# Substitutions in a minibinder against a response regulator from Aneurinibacillus

The binder covers a surface formed by two helices of the target and the neighbouring strands and loops, where aromatic and aliphatic side chains lie among charged ones. The target is a two-component system response regulator from Aneurinibacillus, or possibly one domain of it, and the binder is a 74-residue protein that meets it with two helices.

Target sequence: MNILVCEDNKFQAQTLVDHLKTLEYIDHVDVVNTGEAMISAVLEKNDITAIFLDIDLPDMNGLEAYGILKMRGKHIPAVLITGMKPLASDTYHLDIIDVIEKPYLPPRVEEALRKIRLHIEYQRFIRVGGMYVPIINDKIIQVVPDDILFFESCSRGVKVHIVHDTIEAKYIPLKVYEEYLRNHGFVFSHRAFLVNTNKIAAVNDEGIFFKGEKERKALVAEERSGLIRKLLRRLDILPT

Starting binder sequence: MSEFDELEDEFDELVRFVVQKFMMMGFLVNRIRRYADSGSDPEEVEYLRGLLRLVIDANDRTIDEALDVARRLQ

This is the structural model for those sequences.
């Protein structure tokens, strides 16, 4: 990790730098003393992993300096180290991972670094597109969206119909799965059925049938029949 | 704003909270699996399992609230 420390007090900056340099996962630590210097450093370098930032800087408020970076498209996670707790309204629009009050101990800094590392890994996870659907029963089963044919809501829970199996899951509103799988082609055919349009093979009076599946089907509510057929024509599943 | 519109907004907000927890759960399970498969860093695995339990427990409460609002909208 490459850390930028923005602190105008030389003793406080050196204390933090000395601790950071003892950690084997820290590759480099730079120090700047002003908000303007922080902005320049981040805009000139593309390898800064995280910022440790004091609010009280000689030229501007440190949060204002960080906001300028965000407006410039720089989304680098930051930890505030401050003598005063900032207002919640000052931080909630920003990528502030943690706030450390002065004075602090090395374990508190390491806790903040753990949160930064976890945040970085989370951002990589969602960016790489390795998305799994957590199906909850007495455990959590991870299912790839492309393996799901449809969801069926019933009185005792949710049936997750996948290729060659059905998982009995905890009862939750199917709207949760629709929202979670937004952009994966899942649509409601009925209040109790959320279907993967990428897996539809046919639609008839009995309902929606799926590729490679002979028996399991999803219902289509009468009021949705026209919308479903229109959607399937636009996706080239049904003829015009 | 009508009482029905307020319930719909509450339901939509609760759904968003559940989805956020689903994203975190997916991430945590995948990260735990990676460490468990390598057999490395059992202390990190225990830390992540602790976070996962907290997210599951919070999500269970949020799901129950969303189901209550859904019944009132029906």
């Amino acid at each position: 990790m490459n850390i930028l420390v923005c602190e105008d007090n030389k003793f406080q900056a050196q204390t933090l730098v000395d601790h950071l340099k003892t950690l084997e996962y820290i590759d480099h630590v730079d120090v700047v003393n002003t908000g303007e210097a922080m902005i320049s450093a981040v805009l000139e370098k593309n390898d800064i992993t995280a910022i440790f930032l004091d609010i009280d800087l000689p030229d501007m408020n440190g949060l204002e300096a960080y906001g300028i970076l965000k407006m410039r498209g720089k989304h680098i996670p930051a930890v505030l180290i401050t003598g005063m707790k900032p207002l919640a309204s000052d931080t909630y629009h920003l990528d502030i991972i943690d706030v450390i009050e002065k004075p602090y101990l090395p374990p508190r800094v390491e806790e903040a670094l753990r949160k930064i590392r976890l945040h970085i890994e989370y951002q990589r996870f969602i960016r790489v597109g390795g998305m799994y659907v957590p199906i909850i029963n007495d455990k959590i089963i991870q299912v790839v969206p492309d393996d799901i044919l449809f969801f069926e809501s019933c009185s005792r829970g949710v049936k997750v119909h996948i290729v060659h199996d059905t998982i009995e899951a905890k009862y939750i509103p199917l709207k949760v799965y629709e929202e979670y799988l937004r952009n994966h082609g899942f649509v409601f055919s009925h209040r109790a059925f959320l279907v993967n349009t990428n897996k539809i093979a046919a639609v008839n009076d009995e309902g929606i049938f799926f590729k490679g599946e002979k028996e399991r089907k999803a219902l289509v509510a009468e009021e949705r029949s026209g919308l479903i057929r229109k959607l399937l024509r636009r996706l080239d599943i049904l003829p015009t | 704003m009508s009482e029905f519109d307020e319930l719909e907004d509450e339901f939509d907000e609760l759904v968003r909270f559940v989805v956020q927890k689903f994203m975190m759960m997916g991430f945590l399970v995948n990260r735990i699996r990676r460490y468990a498969d390598s057999g490395s860093d059992p202390e990190e695995v225990e830390y992540l399992r602790g976070l996962l339990r907290l997210v599951i427990d919070a999500n269970d409460r949020t799901i129950d609230e969303a189901l209550d609002v859904a019944r009132r909208l029906q």

All structures and binding outcomes here come from computation, and none has been measured.

## Round 1: F11V + L51W

Binder F11, in helix 1, rests against target P173 and K175, while binder L51, in helix 2, grazes target L118. With F11V + L51W, the modelled complex seems far more loosely bound than the starting one.

The variant cannot be placed reliably, so its contacts are unknown. Either the smaller valine or the bulky tryptophan could be responsible, and neither is kept.

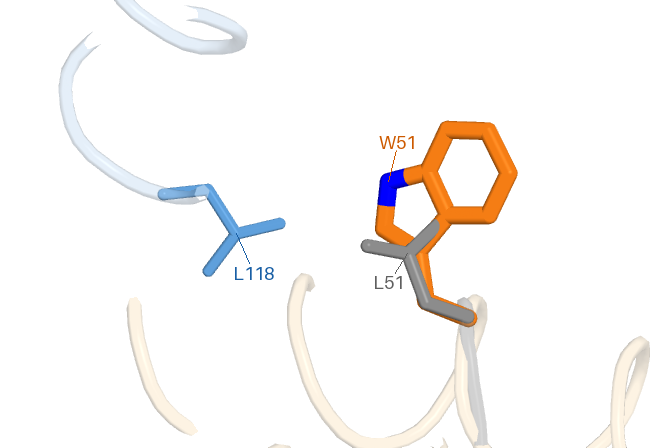
L51W beside target L118, with the variant laid onto the earlier pose; the old side chain is gray, the new one orange and the target residue blue. Each close-up shows one of several predicted models, with close polar atoms joined by dashes; the text goes by what most predictions agree on, which may be fewer bonds.

## Round 2: F27M

Binder F27, in helix 1, lies against target L118, E121, Y122 and F125. The predicted effect of F27M is a looser hold on the target.

Methionine reaches only E121. Binder R33 gains a hydrogen bond to target Y132, but binder F22, M23 and V29 lose touch with target I136, Y180 and Q142, respectively. In this design the ring may help seat the whole helix, and F27 stays.

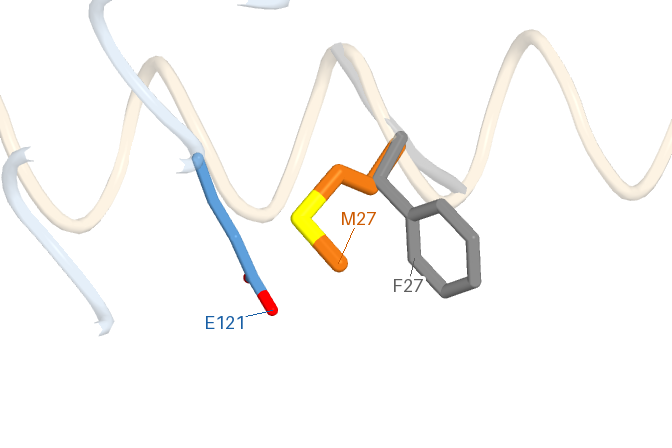
F27M beside target E121, with the old binder laid onto the new pose.

## Round 3: F11L + L67H

Binder F11 touches target P173 and K175, and binder L67, in helix 2, sits on the target loop at Y171, I172 and P173. Were the binder to take on F11L + L67H, the expected result would be a large loss of binding.

L11 gives up P173 and H67 gives up I172, although binder D12 gains a salt bridge to target K175. Thinner nonpolar cover of the loop is a plausible cause, but the two effects cannot be separated. Both substitutions are dropped.

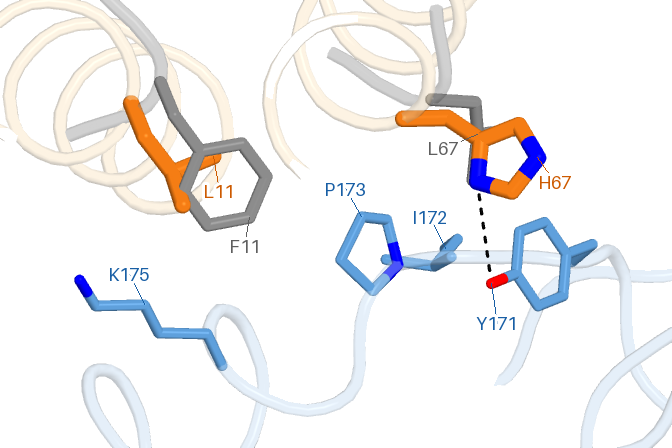
F11L + L67H with target Y171, I172, P173 and K175.

## Round 4: F27Y + L67I

Binder F27 covers target L118, E121, Y122 and F125, and binder L67 covers target Y171, I172 and P173. With F27Y + L67I, the complex is predicted to be about as tightly bound as the best design so far.

Tyrosine preserves the ring's contacts and adds a hydrogen bond to E121, while isoleucine loses I172. The effects may both be small, or they may cancel. The starting design stands.

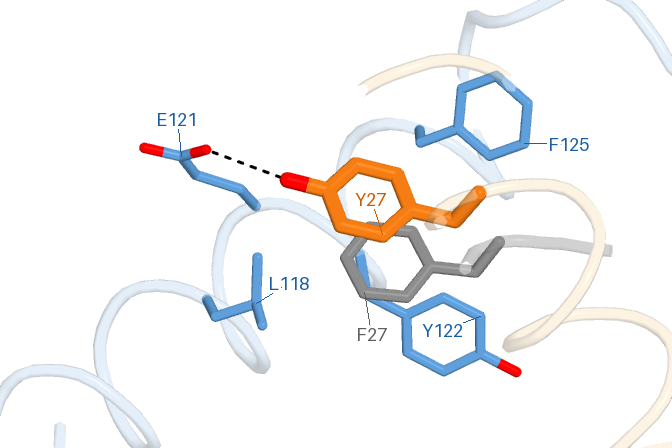
F27Y with target L118, E121, Y122 and F125.

## Round 5: L67K

Lysine replaces binder L67, which contacts target Y171, I172 and P173. The computed effect is a looser hold on the target.

K67 retains only Y171. A flexible, charged side chain is probably a poor partner for the nonpolar I172 and P173, and it is not adopted.

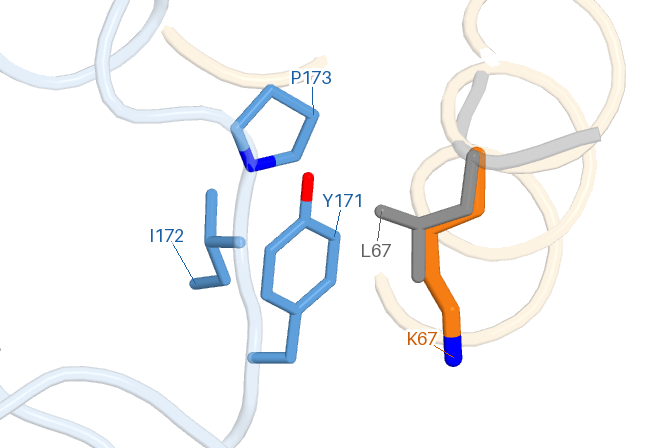
L67K with target Y171, I172 and P173.

## Round 6: L48I

Binder L48, in helix 2, only brushes target L118. Were the binder to take on L48I, the predicted result would be a large loss of binding.

No dependable pose emerges, and so light a contact does not explain the loss. Isoleucine branches next to the backbone, which might disturb the binder's own helix packing. L48 stays.

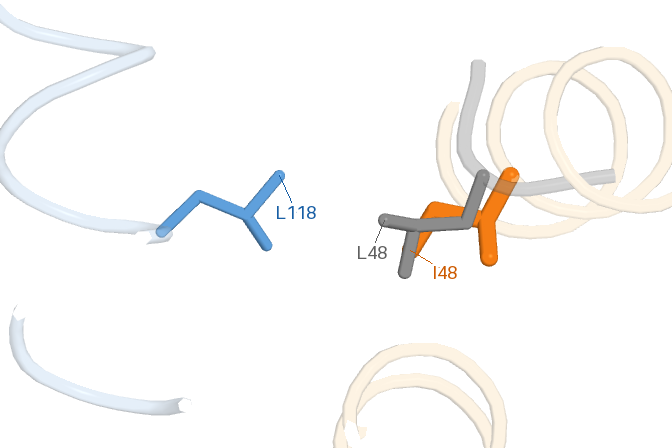
L48I beside target L118, with the variant laid onto the earlier pose.

## Round 7: I63W

Binder I63, in helix 2, leans on target I172. With I63W, the modelled complex seems far more loosely bound.

The variant's position on the target is uncertain. Tryptophan may simply be too large for the space beside the loop, and the substitution is discarded.

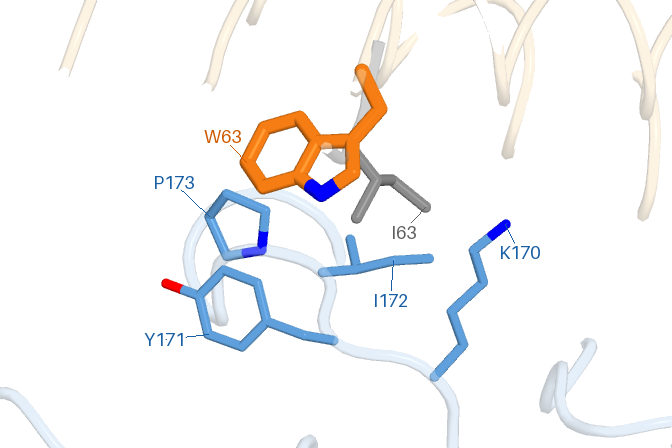
I63W with target K170, Y171, I172 and P173.

## Round 8: M23F + L67I

Binder M23, in helix 1, touches only target Y180, while binder L67 meets target Y171, I172 and P173. The predicted effect of M23F + L67I is a tighter hold on the target.

F23 keeps Y180 and also reaches target Y122, I126 and M131, spanning the two target helices. I67 again loses I172. The ring's broader nonpolar contact is a plausible contributor, though neither substitution is tested alone. The pair goes forward in the best design so far.

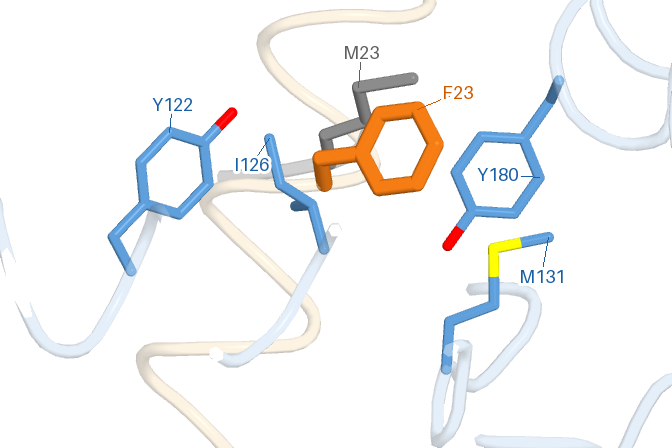
M23F with target Y122, I126, M131 and Y180.

## Round 9: L54R

Binder L54, in helix 2, has no lasting contact with the target. Were the binder to take on L54R, essentially no change in binding would be expected.

Arginine finds no stable target partner either, which suggests that the position lies outside the interface. L54 is retained.

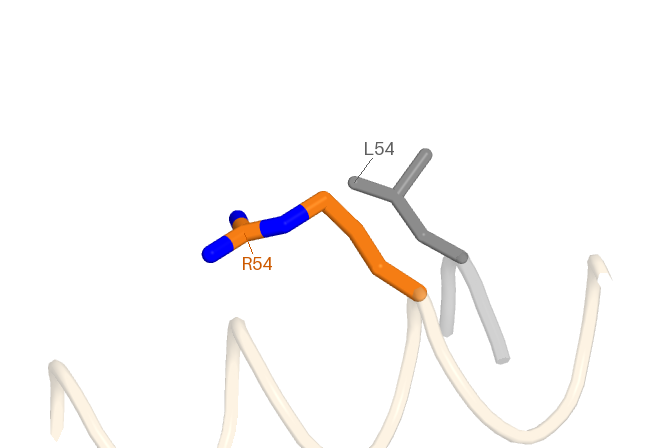
L54R, with no target residue near enough to draw.

## Round 10: Q20P

Binder Q20, in helix 1, makes glancing contact with target Y122. With Q20P, the complex is predicted to be much more loosely bound.

There is no reliable pose to inspect. Proline lacks the backbone NH needed for helical hydrogen bonding, so it probably distorts the helix that carries binder V19, F22 and F23. It is not kept.

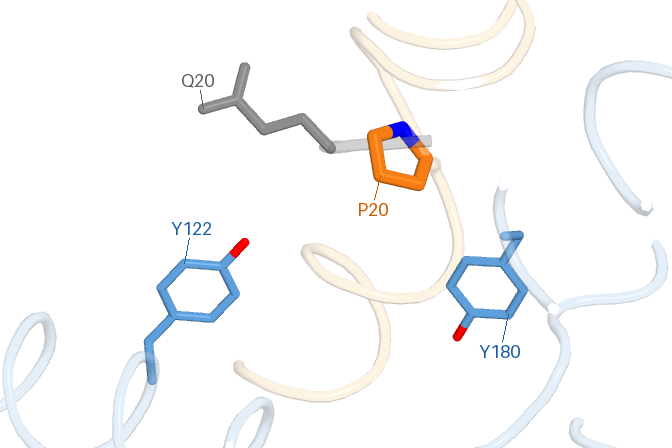
Q20P with target Y122 and Y180, the variant laid onto the earlier pose.

## Round 11: F22W + F23V

In helix 1, binder F22 nestles among target P134, I136, I172, V176, Y177 and Y180, and binder F23 meets target Y122, I126, M131 and Y180. F22W + F23V leaves the computed hold neither clearly tighter nor looser.

W22 loses I136, and V23 loses I126 and M131. Binder M25 also parts from target I140, and the salt bridge from binder D60 to target K170 disappears. These losses do not explain the even outcome, although the larger tryptophan might offset the smaller valine. Both phenylalanines stay.

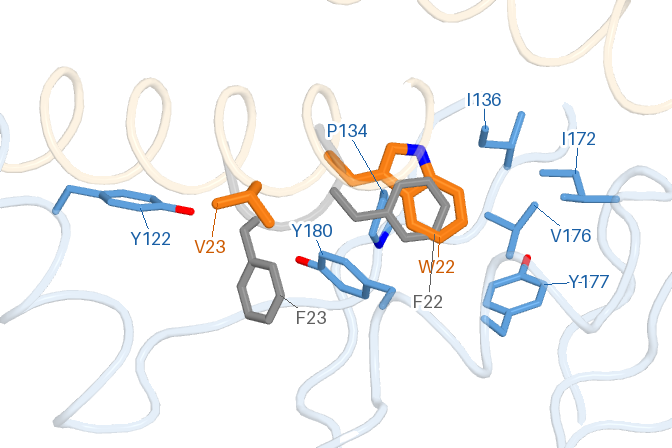
F22W + F23V with target Y122, P134, I136, I172, V176, Y177 and Y180.

## Round 12: V29I

Binder V29, in helix 1, rests on Q142 in a target strand. Were the binder to take on V29I, the predicted result would be an improvement in binding.

I29 has the same partner, so no new contact accounts for the gain. Its extra carbon may fill the space against Q142 more fully. V29I joins the best design so far.

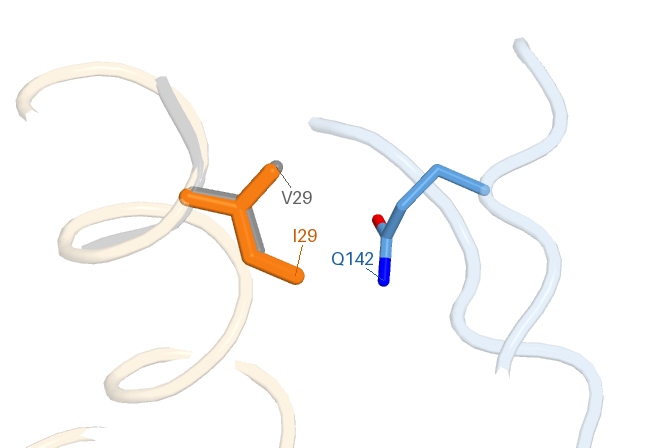
V29I beside target Q142, with the old binder laid onto the new pose.

## Round 13: Q20E + A70E

In the best design so far, neither binder Q20 in helix 1 nor binder A70 in helix 2 touches the target consistently. With Q20E + A70E, the modelled complex seems more tightly bound.

E20 just grazes target Y122, whereas E70 forms a hydrogen bond with target Y171 and lies against P173. A glutamate can accept a hydrogen bond while its carbon chain covers a proline ring, which may extend the grip on this loop. The share of each substitution is unknown, and both are carried forward.

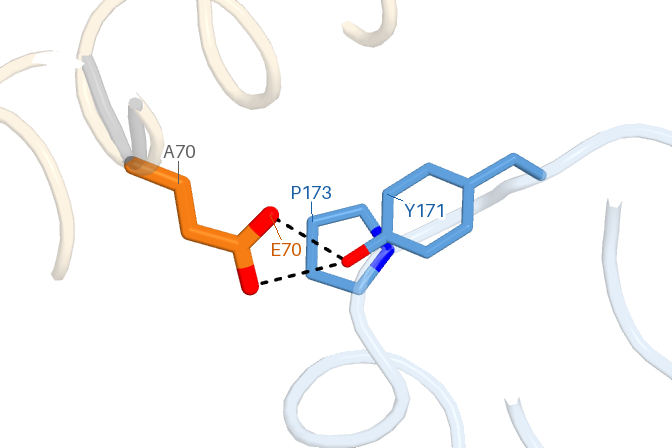
A70E with target Y171 and P173, the old binder laid onto the new pose.

## Round 14: F27M + I63V

Binder F27 still covers target L118, E121, Y122 and F125, and binder I63 touches target I172. The predicted effect of F27M + I63V is a hold about as tight as before.

M27 now loses only F125, and V63 keeps I172. Binder R34 gains a salt bridge to target E121, while binder M25 loses target I140. Methionine may be better tolerated than in round 2 because the intervening substitutions steady the pose, or because I63V compensates. Neither is carried forward.

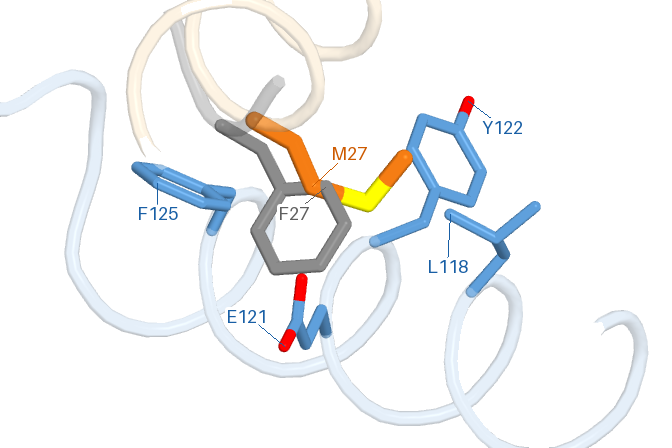
F27M with target L118, E121, Y122 and F125.

## Round 15: N30M

Binder N30, in helix 1, lies against target F125. Were the binder to take on N30M, little or no change in binding would be expected.

Methionine touches the same ring and nothing more, so a more nonpolar side chain appears to add little here. N30 stays.

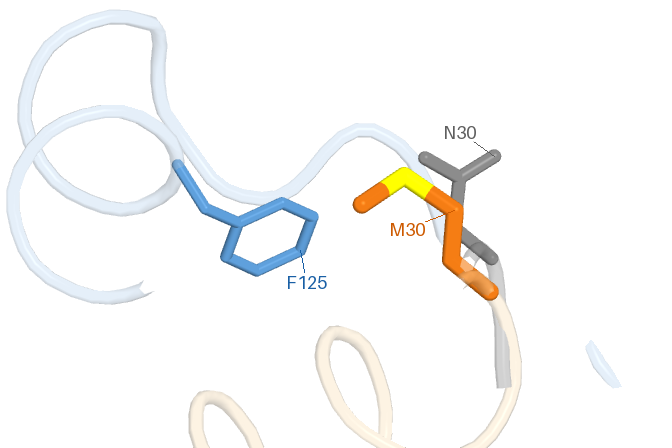
N30M beside target F125.

## The design with Q20E + M23F + V29I + L67I + A70E

The best design overall is the one from round 13. It is predicted to bind far better than the starting design, and its interface is modelled with confidence.

Final binder sequence: MSEFDELEDEFDELVRFVVEKFFMMGFLINRIRRYADSGSDPEEVEYLRGLLRLVIDANDRTIDEAIDVERRLQ

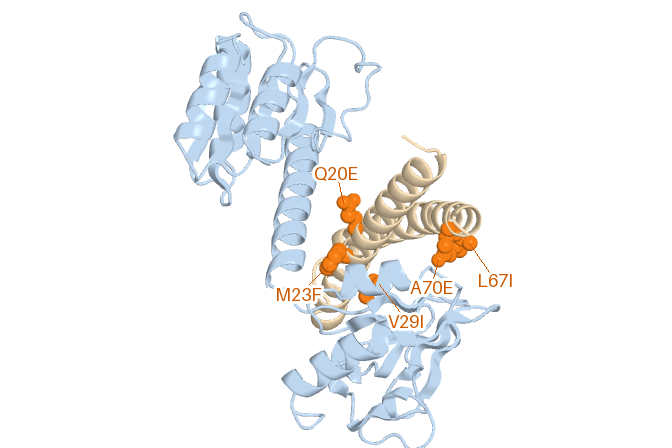
The whole final complex, with the target pale blue, the binder pale orange and the side chains that differ from the start as orange spheres.

## What this target wants from a binder

The predictions favor a broad nonpolar face on binder helix 1. F11, V15, V18 and V19 line the target from P173 to Y180, F22 fits between that stretch and target P134 and I136, and F23 bridges target Y122 and Y180. An aromatic ring at binder position 27 covers target L118, E121, Y122 and F125 most fully, while methionine is tolerated in only one of two settings. At position 29, isoleucine is preferred to valine against target Q142.

On binder helix 2, the predictions favor modest aliphatic side chains at 63 and 67, against the target loop from Y171 to P173. Glutamate at 70, favored together with glutamate at 20, adds a hydrogen bond there. In the final model, binder R31 and E44 also form salt bridges with target E121 and R114, respectively, though neither position is varied.

The computed outcomes argue against proline at binder position 20, isoleucine at 48, tryptophan at 63 and lysine at 67. Shrinking F11 is also suspect, although it is only tried alongside other substitutions. A residue that scarcely meets the target is not necessarily free to change, since it may support the binder's own shape.